# Refining an antibody Fv against a bacterial DUF4926 protein

The starting design is an antibody Fv modelled against a bacterial DUF4926 domain-containing protein. All structures and changes in binding described here come from computation, not experiment.

Target: MMCELDRVVLVRDLPEHGLEAGDVGTVVHVYGEGEGYEVEFVGGEGETVAVITLGPEDIRPMRF

Starting design: VH: QVQLVQSGAEVKKPGASVKVSCKASGYTFSLYATHWVRQAPGQGLEWMGYIDLKRDELKYNEKFRGKATMTSDTSASTAYMELSSLRSDDTAVYYCARYNTVIPAMDYWGQGTTVTVSS VL: DIVMTQSPSTLSASVGDRVTITCKASQDIDDALAWYQQKPGKAPKLLISDADTLQSGVPSRFSGSGSGTEFTLTISSLQPDDFATYFCQQSEGLPFTFGQGTKLEIK

The two are predicted to dock like this:
Amino acid sequence: MMCELDRVVLVRDLPEHGLEAGDVGTVVHVYGEGEGYEVEFVGGEGETVAVITLGPEDIRPMRF
Amino acid sequence: QVQLVQSGAEVKKPGASVKVSCKASGYTFSLYATHWVRQAPGQGLEWMGYIDLKRDELKYNEKFRGKATMTSDTSASTAYMELSSLRSDDTAVYYCARYNTVIPAMDYWGQGTTVTVSS
Amino acid sequence: DIVMTQSPSTLSASVGDRVTITCKASQDIDDALAWYQQKPGKAPKLLISDADTLQSGVPSRFSGSGSGTEFTLTISSLQPDDFATYFCQQSEGLPFTFGQGTKLEIK
């Protein structure tokens, strides 16, 4: 479903990480057959804000 | 209460230009793309493009490149669309809409601005 | 451009009827499809996203299905408030494109 280097969108707030629904991340690792994802969120200057393990229910593929 | 309020109806002559405004409230304007959609009388919906400040993107339907110019004023939470060199076939209702990438879809729409171009 | 073709263009139905509107895409759009309702003189209203996800505040008699190239909007028991024009819209690729619309009229 989602693959490494795919752009994804957070579908819920993660206040413990200062992230909101709609924030864009990049999949940096896929666990198993898509049971989990390692997702990197970056700031406006490309700096890493967080790298978080998320389930398939927490993200969706980025569209327009 | 998310709301987009558009400027009022315009009647223009061929060759003129018009600038439609779309004032957003009830959400952080800079976090959402604003899309523009037109509807000619008795016709369907036609996507014109979007401006997305969060992703620093400005995309036009190629059909409207050179006809439409989309801009925004973040301090006023307002999107604008200017139509140049108006022709009678530019007569339509023009909508702005908020695009929500989580849904994803145009989840809130302005009330529409009727632009009438008559010779 | 991805062409979205709706059928029928006009549908006459009675209150209580089950109605189905079809939308076909000219290429695979996965589930990147939304349905909108529009009443005369009003802006479109979002009903369904991702082909089958019902939006908050939309009556449960509305449902969507499909993936790939063929999609349906179903109203299980038509109500007076449902007489309107319906549009599908793909978001798989730019330019976003709408179907030509289906006008649902009282019989």

Residues are numbered sequentially along each chain, without an antibody numbering scheme.

The Fv sits over the target's C-terminal residues and neighbouring strands. Light-chain D30, D31 and E92 form salt bridges with target R63, while light-chain D50 pairs with target R60. Heavy-chain Y99 and light-chain L94 and F96 surround the target's last residue, F64. The CDR-H3 backbone hydrogen-bonds to target R60, and heavy-chain K54 pairs with target D23.

Each candidate is built on and compared with the current lead, initially this design.

## Heavy-chain R55->S and light-chain L94->I

Heavy-chain R55, in CDR-H2, rests against target M62, and light-chain L94, in CDR-L3, against target F64. Replacing them with serine and isoleucine greatly reduces predicted binding, so the lead stands. The model finds no reliable pose, leaving it unclear which mutation is responsible.

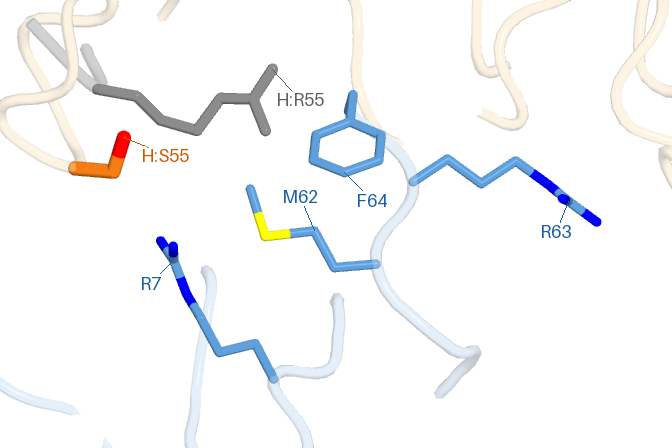
Heavy-chain R55->S, with the old side chain gray, the new one orange, and target R7, M62, R63 and F64 blue. Dashes in these pictures mark polar contacts in a single prediction; the discussion ignores those that don't recur across predictions.

## Light-chain E92->N

Asparagine removes the CDR-L3 charge that pairs with target R63. Predicted binding is essentially unchanged, and glutamate stays. The asparagine only grazes target R63 and F64. This salt bridge may be dispensable because two light-chain aspartates also engage the arginine.

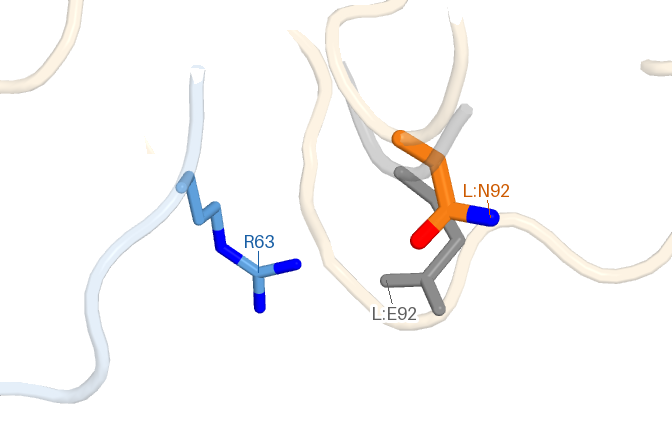
Light-chain E92->N beside target R63.

## Heavy-chain R55->D and I103->E

Acids replace R55, which touches target M62, and CDR-H3 residue I103, whose backbone hydrogen-bonds to target R60. By the model, this candidate is far less likely to bind, and it is dropped. No dependable structure emerges to explain why.

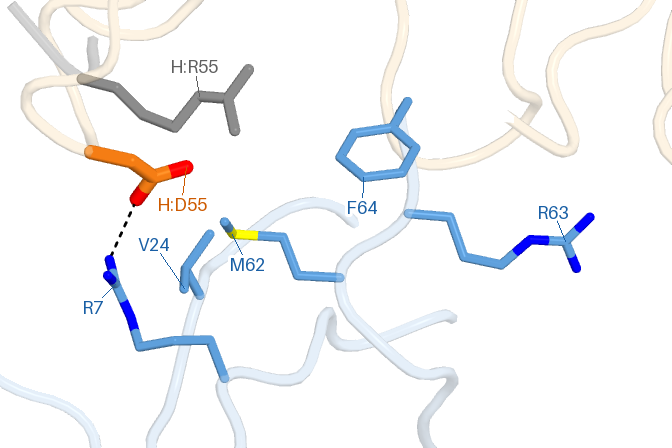
Heavy-chain R55->D with target R7, V24, M62 and F64.

## Heavy-chain R55->Y

Here the arginine against target M62 becomes tyrosine, with no accompanying mutation. The predicted loss is large, so arginine remains. The pose is too uncertain to interpret, though a rigid ring may be a poor substitute for a long, flexible side chain.

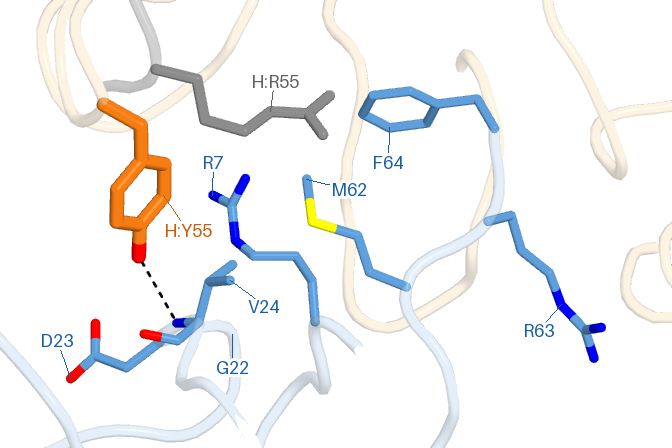
Heavy-chain R55->Y with target R7, D23, V24 and M62.

## Heavy-chain Y99->T

Threonine replaces a CDR-H3 tyrosine that lies against target F64 and hydrogen-bonds to its backbone. The modelled interaction gets much weaker, and the lead keeps tyrosine. The Fv cannot be placed with confidence, but threonine is plausibly too short for either contact.

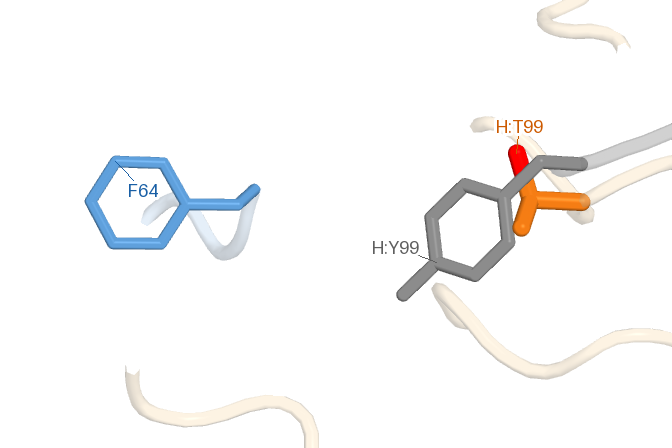
Heavy-chain Y99->T beside target F64.

## Heavy-chain P104->D and light-chain F96->L

Heavy-chain P104, in CDR-H3, lies against target R60 and R63, while light-chain F96, in CDR-L3, touches target F64. With aspartate and leucine in their places, predicted binding is improved, making this the current lead.

The aspartate forms salt bridges with both arginines, which proline cannot do. Leucine still touches target F64, now joined by heavy-chain H35 and Y50, and the latter also hydrogen-bonds to that residue's backbone. Charge pairing and a better fit around the ring could both contribute, but this candidate cannot separate them.

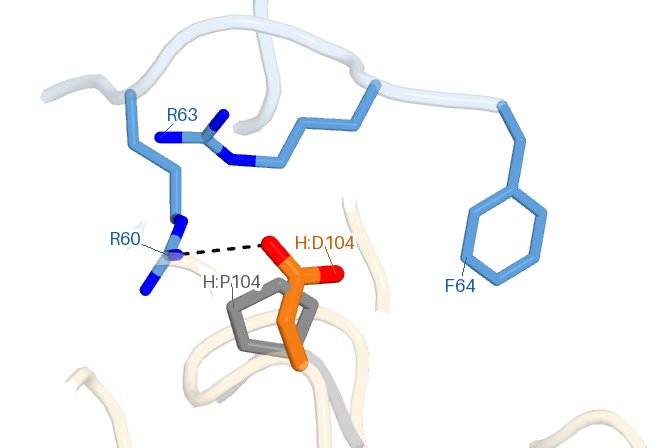
Heavy-chain P104->D with target R60, R63 and F64.

## Heavy-chain V102->I

In CDR-H3, V102 nestles against target V11 and A21, and its backbone hydrogen-bonds to target R60. Enlarging it to isoleucine leaves predicted binding about the same, so valine stays. Isoleucine loses target A21 but keeps the other contacts, suggesting that a similar branched hydrophobe is tolerated.

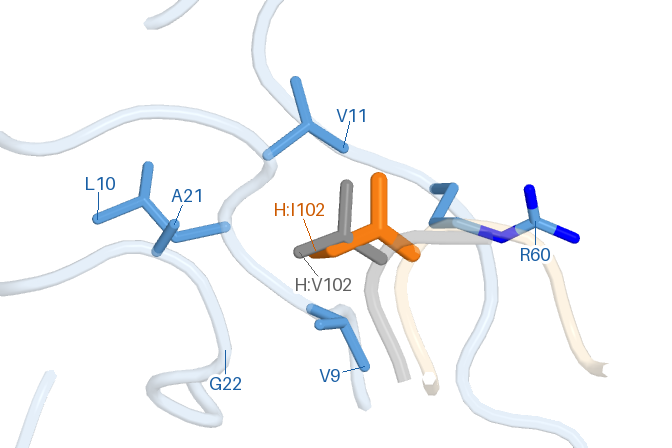
Heavy-chain V102->I with target V11, A21 and R60.

## Heavy-chain R55->Y and V102->T

Tyrosine replaces the arginine on target M62, while threonine puts a hydroxyl where valine meets target V11 and A21. Predicted binding is reduced, and neither mutation is kept.

The Fv shifts position. The tyrosine contacts target R7, V24 and V42 and hydrogen-bonds to the V24 backbone, while threonine moves to target G22. Heavy-chain D52 gains a salt bridge to target R7, but heavy-chain K54 loses its bridge to target D23. The new contacts apparently fail to repay those given up.

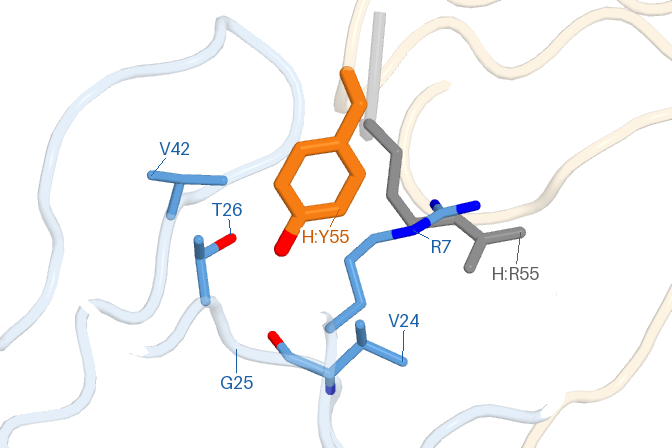
Heavy-chain R55->Y near target R7, V24 and V42, with the old binder overlaid on the new pose.

## Heavy-chain L31->K and light-chain S91->T

Lysine replaces a CDR-H1 leucine that hardly reaches target E20, and threonine replaces a CDR-L3 serine that skims target R63 and F64. The modelled interaction gets stronger, and both mutations enter the current lead.

The lysine forms a salt bridge with target E20, whereas threonine remains peripheral. Heavy-chain D104 loses some packing against target R60. The new charge pair is the more visible explanation, although neither mutation is tested alone.

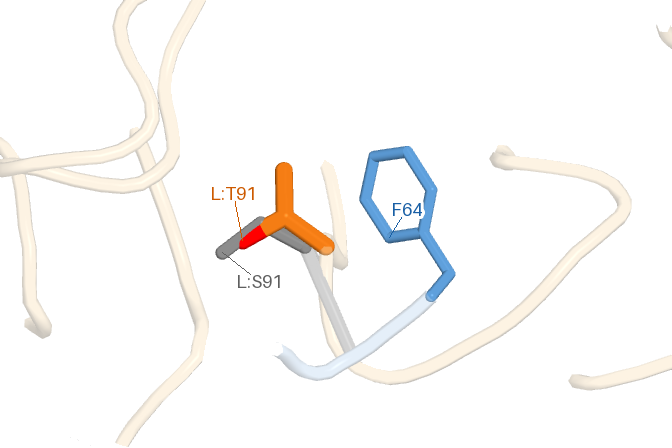
Light-chain S91->T beside target F64.

## Light-chain T91->I

The new threonine, only lightly in contact with target R63 and F64, becomes isoleucine. There is no clear predicted gain or loss, so threonine is retained. Isoleucine reaches target F64, and heavy-chain D104 regains its packing on target R60, but heavy-chain T101 leaves target V9. These changes may cancel out.

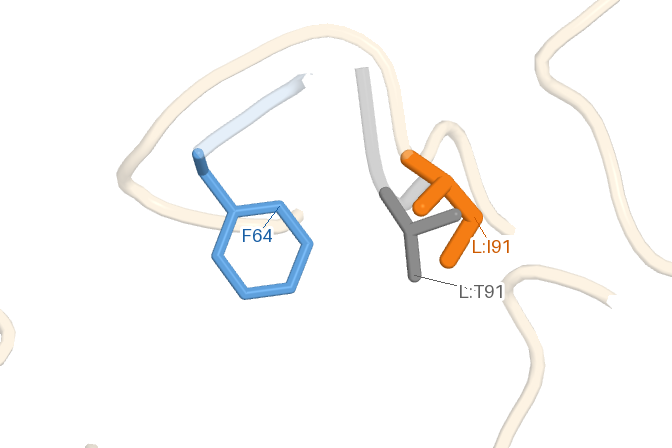
Light-chain T91->I beside target F64.

## Heavy-chain V102->Q

A longer, polar glutamine replaces the valine against target V11 and A21. Predicted binding falls sharply, and the lead is unchanged.

Glutamine lies against target A21 and G22, without the V11 contact or the backbone hydrogen bond to target R60. Light-chain D50 also loses its salt bridge to that arginine. An amide probably suits this nonpolar patch poorly and unsettles the surrounding loop.

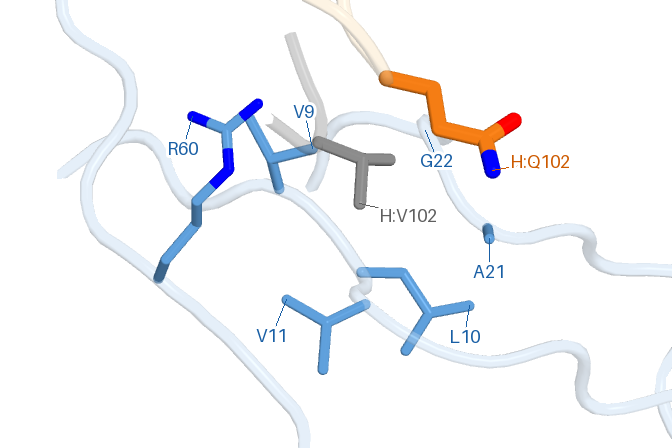
Heavy-chain V102->Q with target V11, A21, G22 and R60.

## Heavy-chain H35->L and V102->N

Leucine replaces the CDR-H1 histidine touching target F64, and asparagine replaces the valine on target V11 and A21. The pair brings a large predicted loss and is set aside.

Leucine makes no lasting target contact. Asparagine behaves like glutamine, giving up target V11 and R60, and the light-chain D50 salt bridge disappears again. That resemblance points toward the amide, though losing the histidine may also matter.

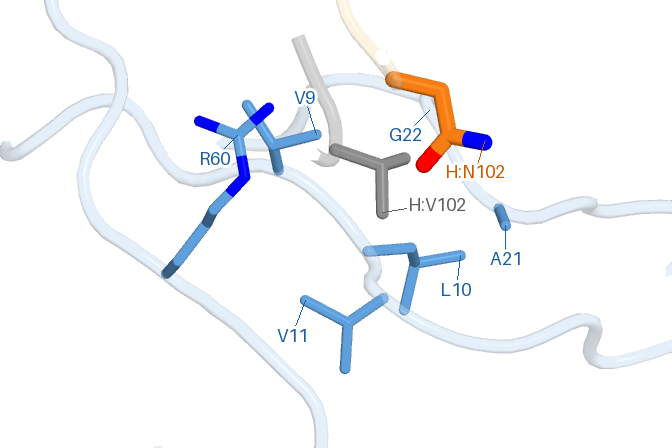
Heavy-chain V102->N with target V11, A21, G22 and R60.

## Heavy-chain T101->I

This CDR-H3 threonine touches target V9, and isoleucine keeps its branching while exchanging the hydroxyl for more hydrocarbon. By the model, the candidate is more likely to bind, and it becomes the current lead.

Isoleucine spans target V9, G22 and M62. Elsewhere, heavy-chain K31 settles against target E20, while heavy-chain Y50 loses its hydrogen bond to target F64. Fuller coverage of a hydrophobic patch likely explains the gain.

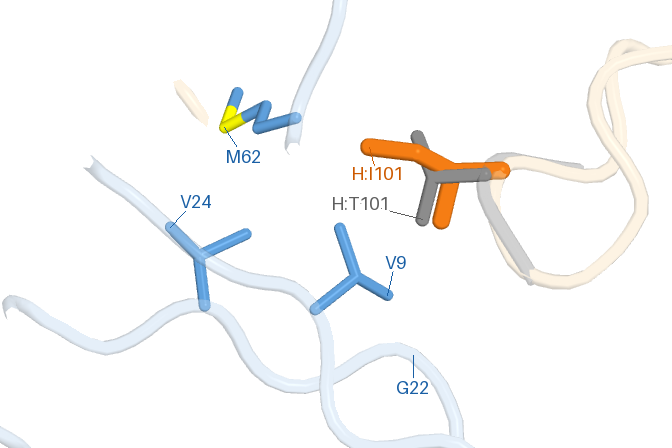
Heavy-chain T101->I with target V9, G22, V24 and M62.

## Heavy-chain R55->S and light-chain L94->G

In the current lead, heavy-chain R55 touches target M62 and hydrogen-bonds to the target F64 backbone, close to the like charge of target R7. Light-chain L94 also contacts target F64. Trimming them to serine and glycine weakens the modelled interaction, so neither is carried forward.

Serine holds no stable contact, and glycine scarcely reaches target F64. Any relief from charge repulsion seems to be outweighed by the lost contacts.

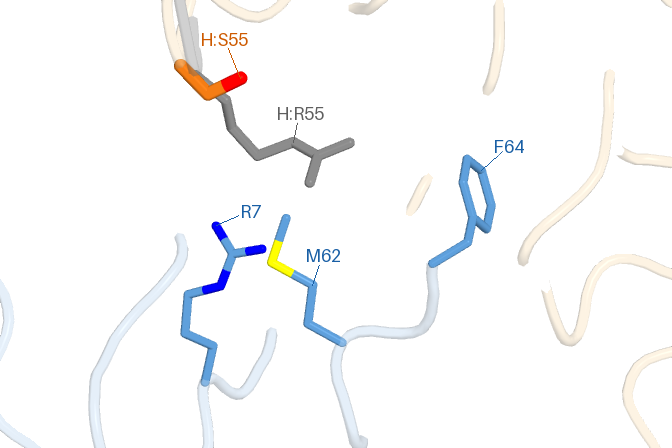
Heavy-chain R55->S with target R7, M62 and F64.

## Heavy-chain I101->K and V102->R

Two positive side chains replace the isoleucine on target V9, G22 and M62 and the valine on target V11 and A21. Predicted binding is greatly reduced, and the lead stands.

Lysine keeps only target V9. Arginine keeps target V11 and the backbone hydrogen bond to target R60. Besides reducing packing, the pair probably pays for placing charges on a nonpolar surface near a target arginine.

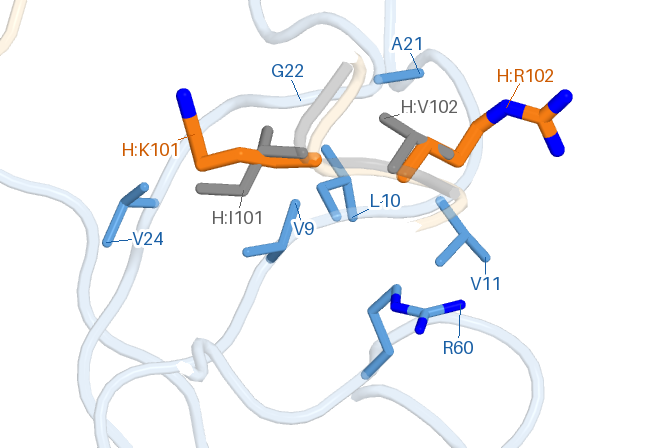
Heavy-chain I101->K and V102->R with target V9, V11, A21 and R60.

## The resulting design

The best design overall carries heavy-chain L31->K, T101->I and P104->D with light-chain S91->T and F96->L. Its predicted binding is much improved over the start, and its interface is modelled with confidence.

Final design: VH: QVQLVQSGAEVKKPGASVKVSCKASGYTFSKYATHWVRQAPGQGLEWMGYIDLKRDELKYNEKFRGKATMTSDTSASTAYMELSSLRSDDTAVYYCARYNIVIDAMDYWGQGTTVTVSS VL: DIVMTQSPSTLSASVGDRVTITCKASQDIDDALAWYQQKPGKAPKLLISDADTLQSGVPSRFSGSGSGTEFTLTISSLQPDDFATYFCQQTEGLPLTFGQGTKLEIK

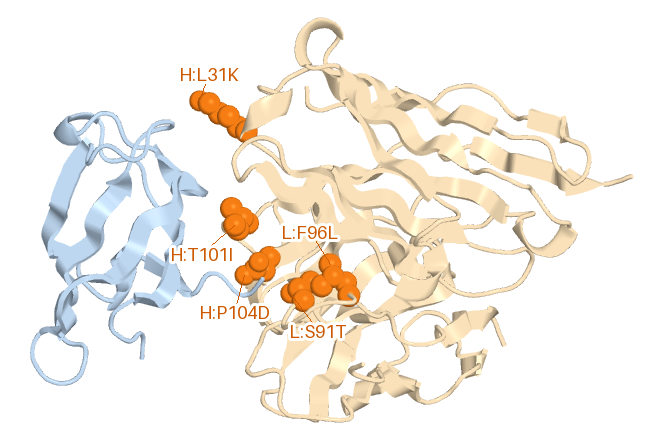
The whole final complex, with the target pale blue, the binder pale orange and the mutated side chains as orange spheres.

## What this target wants from a binder

The predictions favor branched hydrophobic residues at heavy-chain 101 and 102, covering target V9, V11, A21 and M62. Isoleucine suits the first position, and valine or isoleucine the second. Every candidate with a polar or charged residue at heavy-chain 102 shows a predicted loss, although only glutamine is tested alone.

Around that patch, the model favors complementary charges. Heavy-chain D104 and light-chain D30, D31 and D50 meet target R60 and R63, while light-chain E92 appears replaceable. Heavy-chain K31 and K54 pair with target E20 and D23.

The favored design also encloses target F64 with heavy-chain H35, Y50 and Y99 and light-chain L94 and L96. The predictions argue against shortening heavy-chain Y99 to threonine or replacing heavy-chain R55: despite the nearby target R7, every candidate lacking that arginine is less likely to bind, by the model.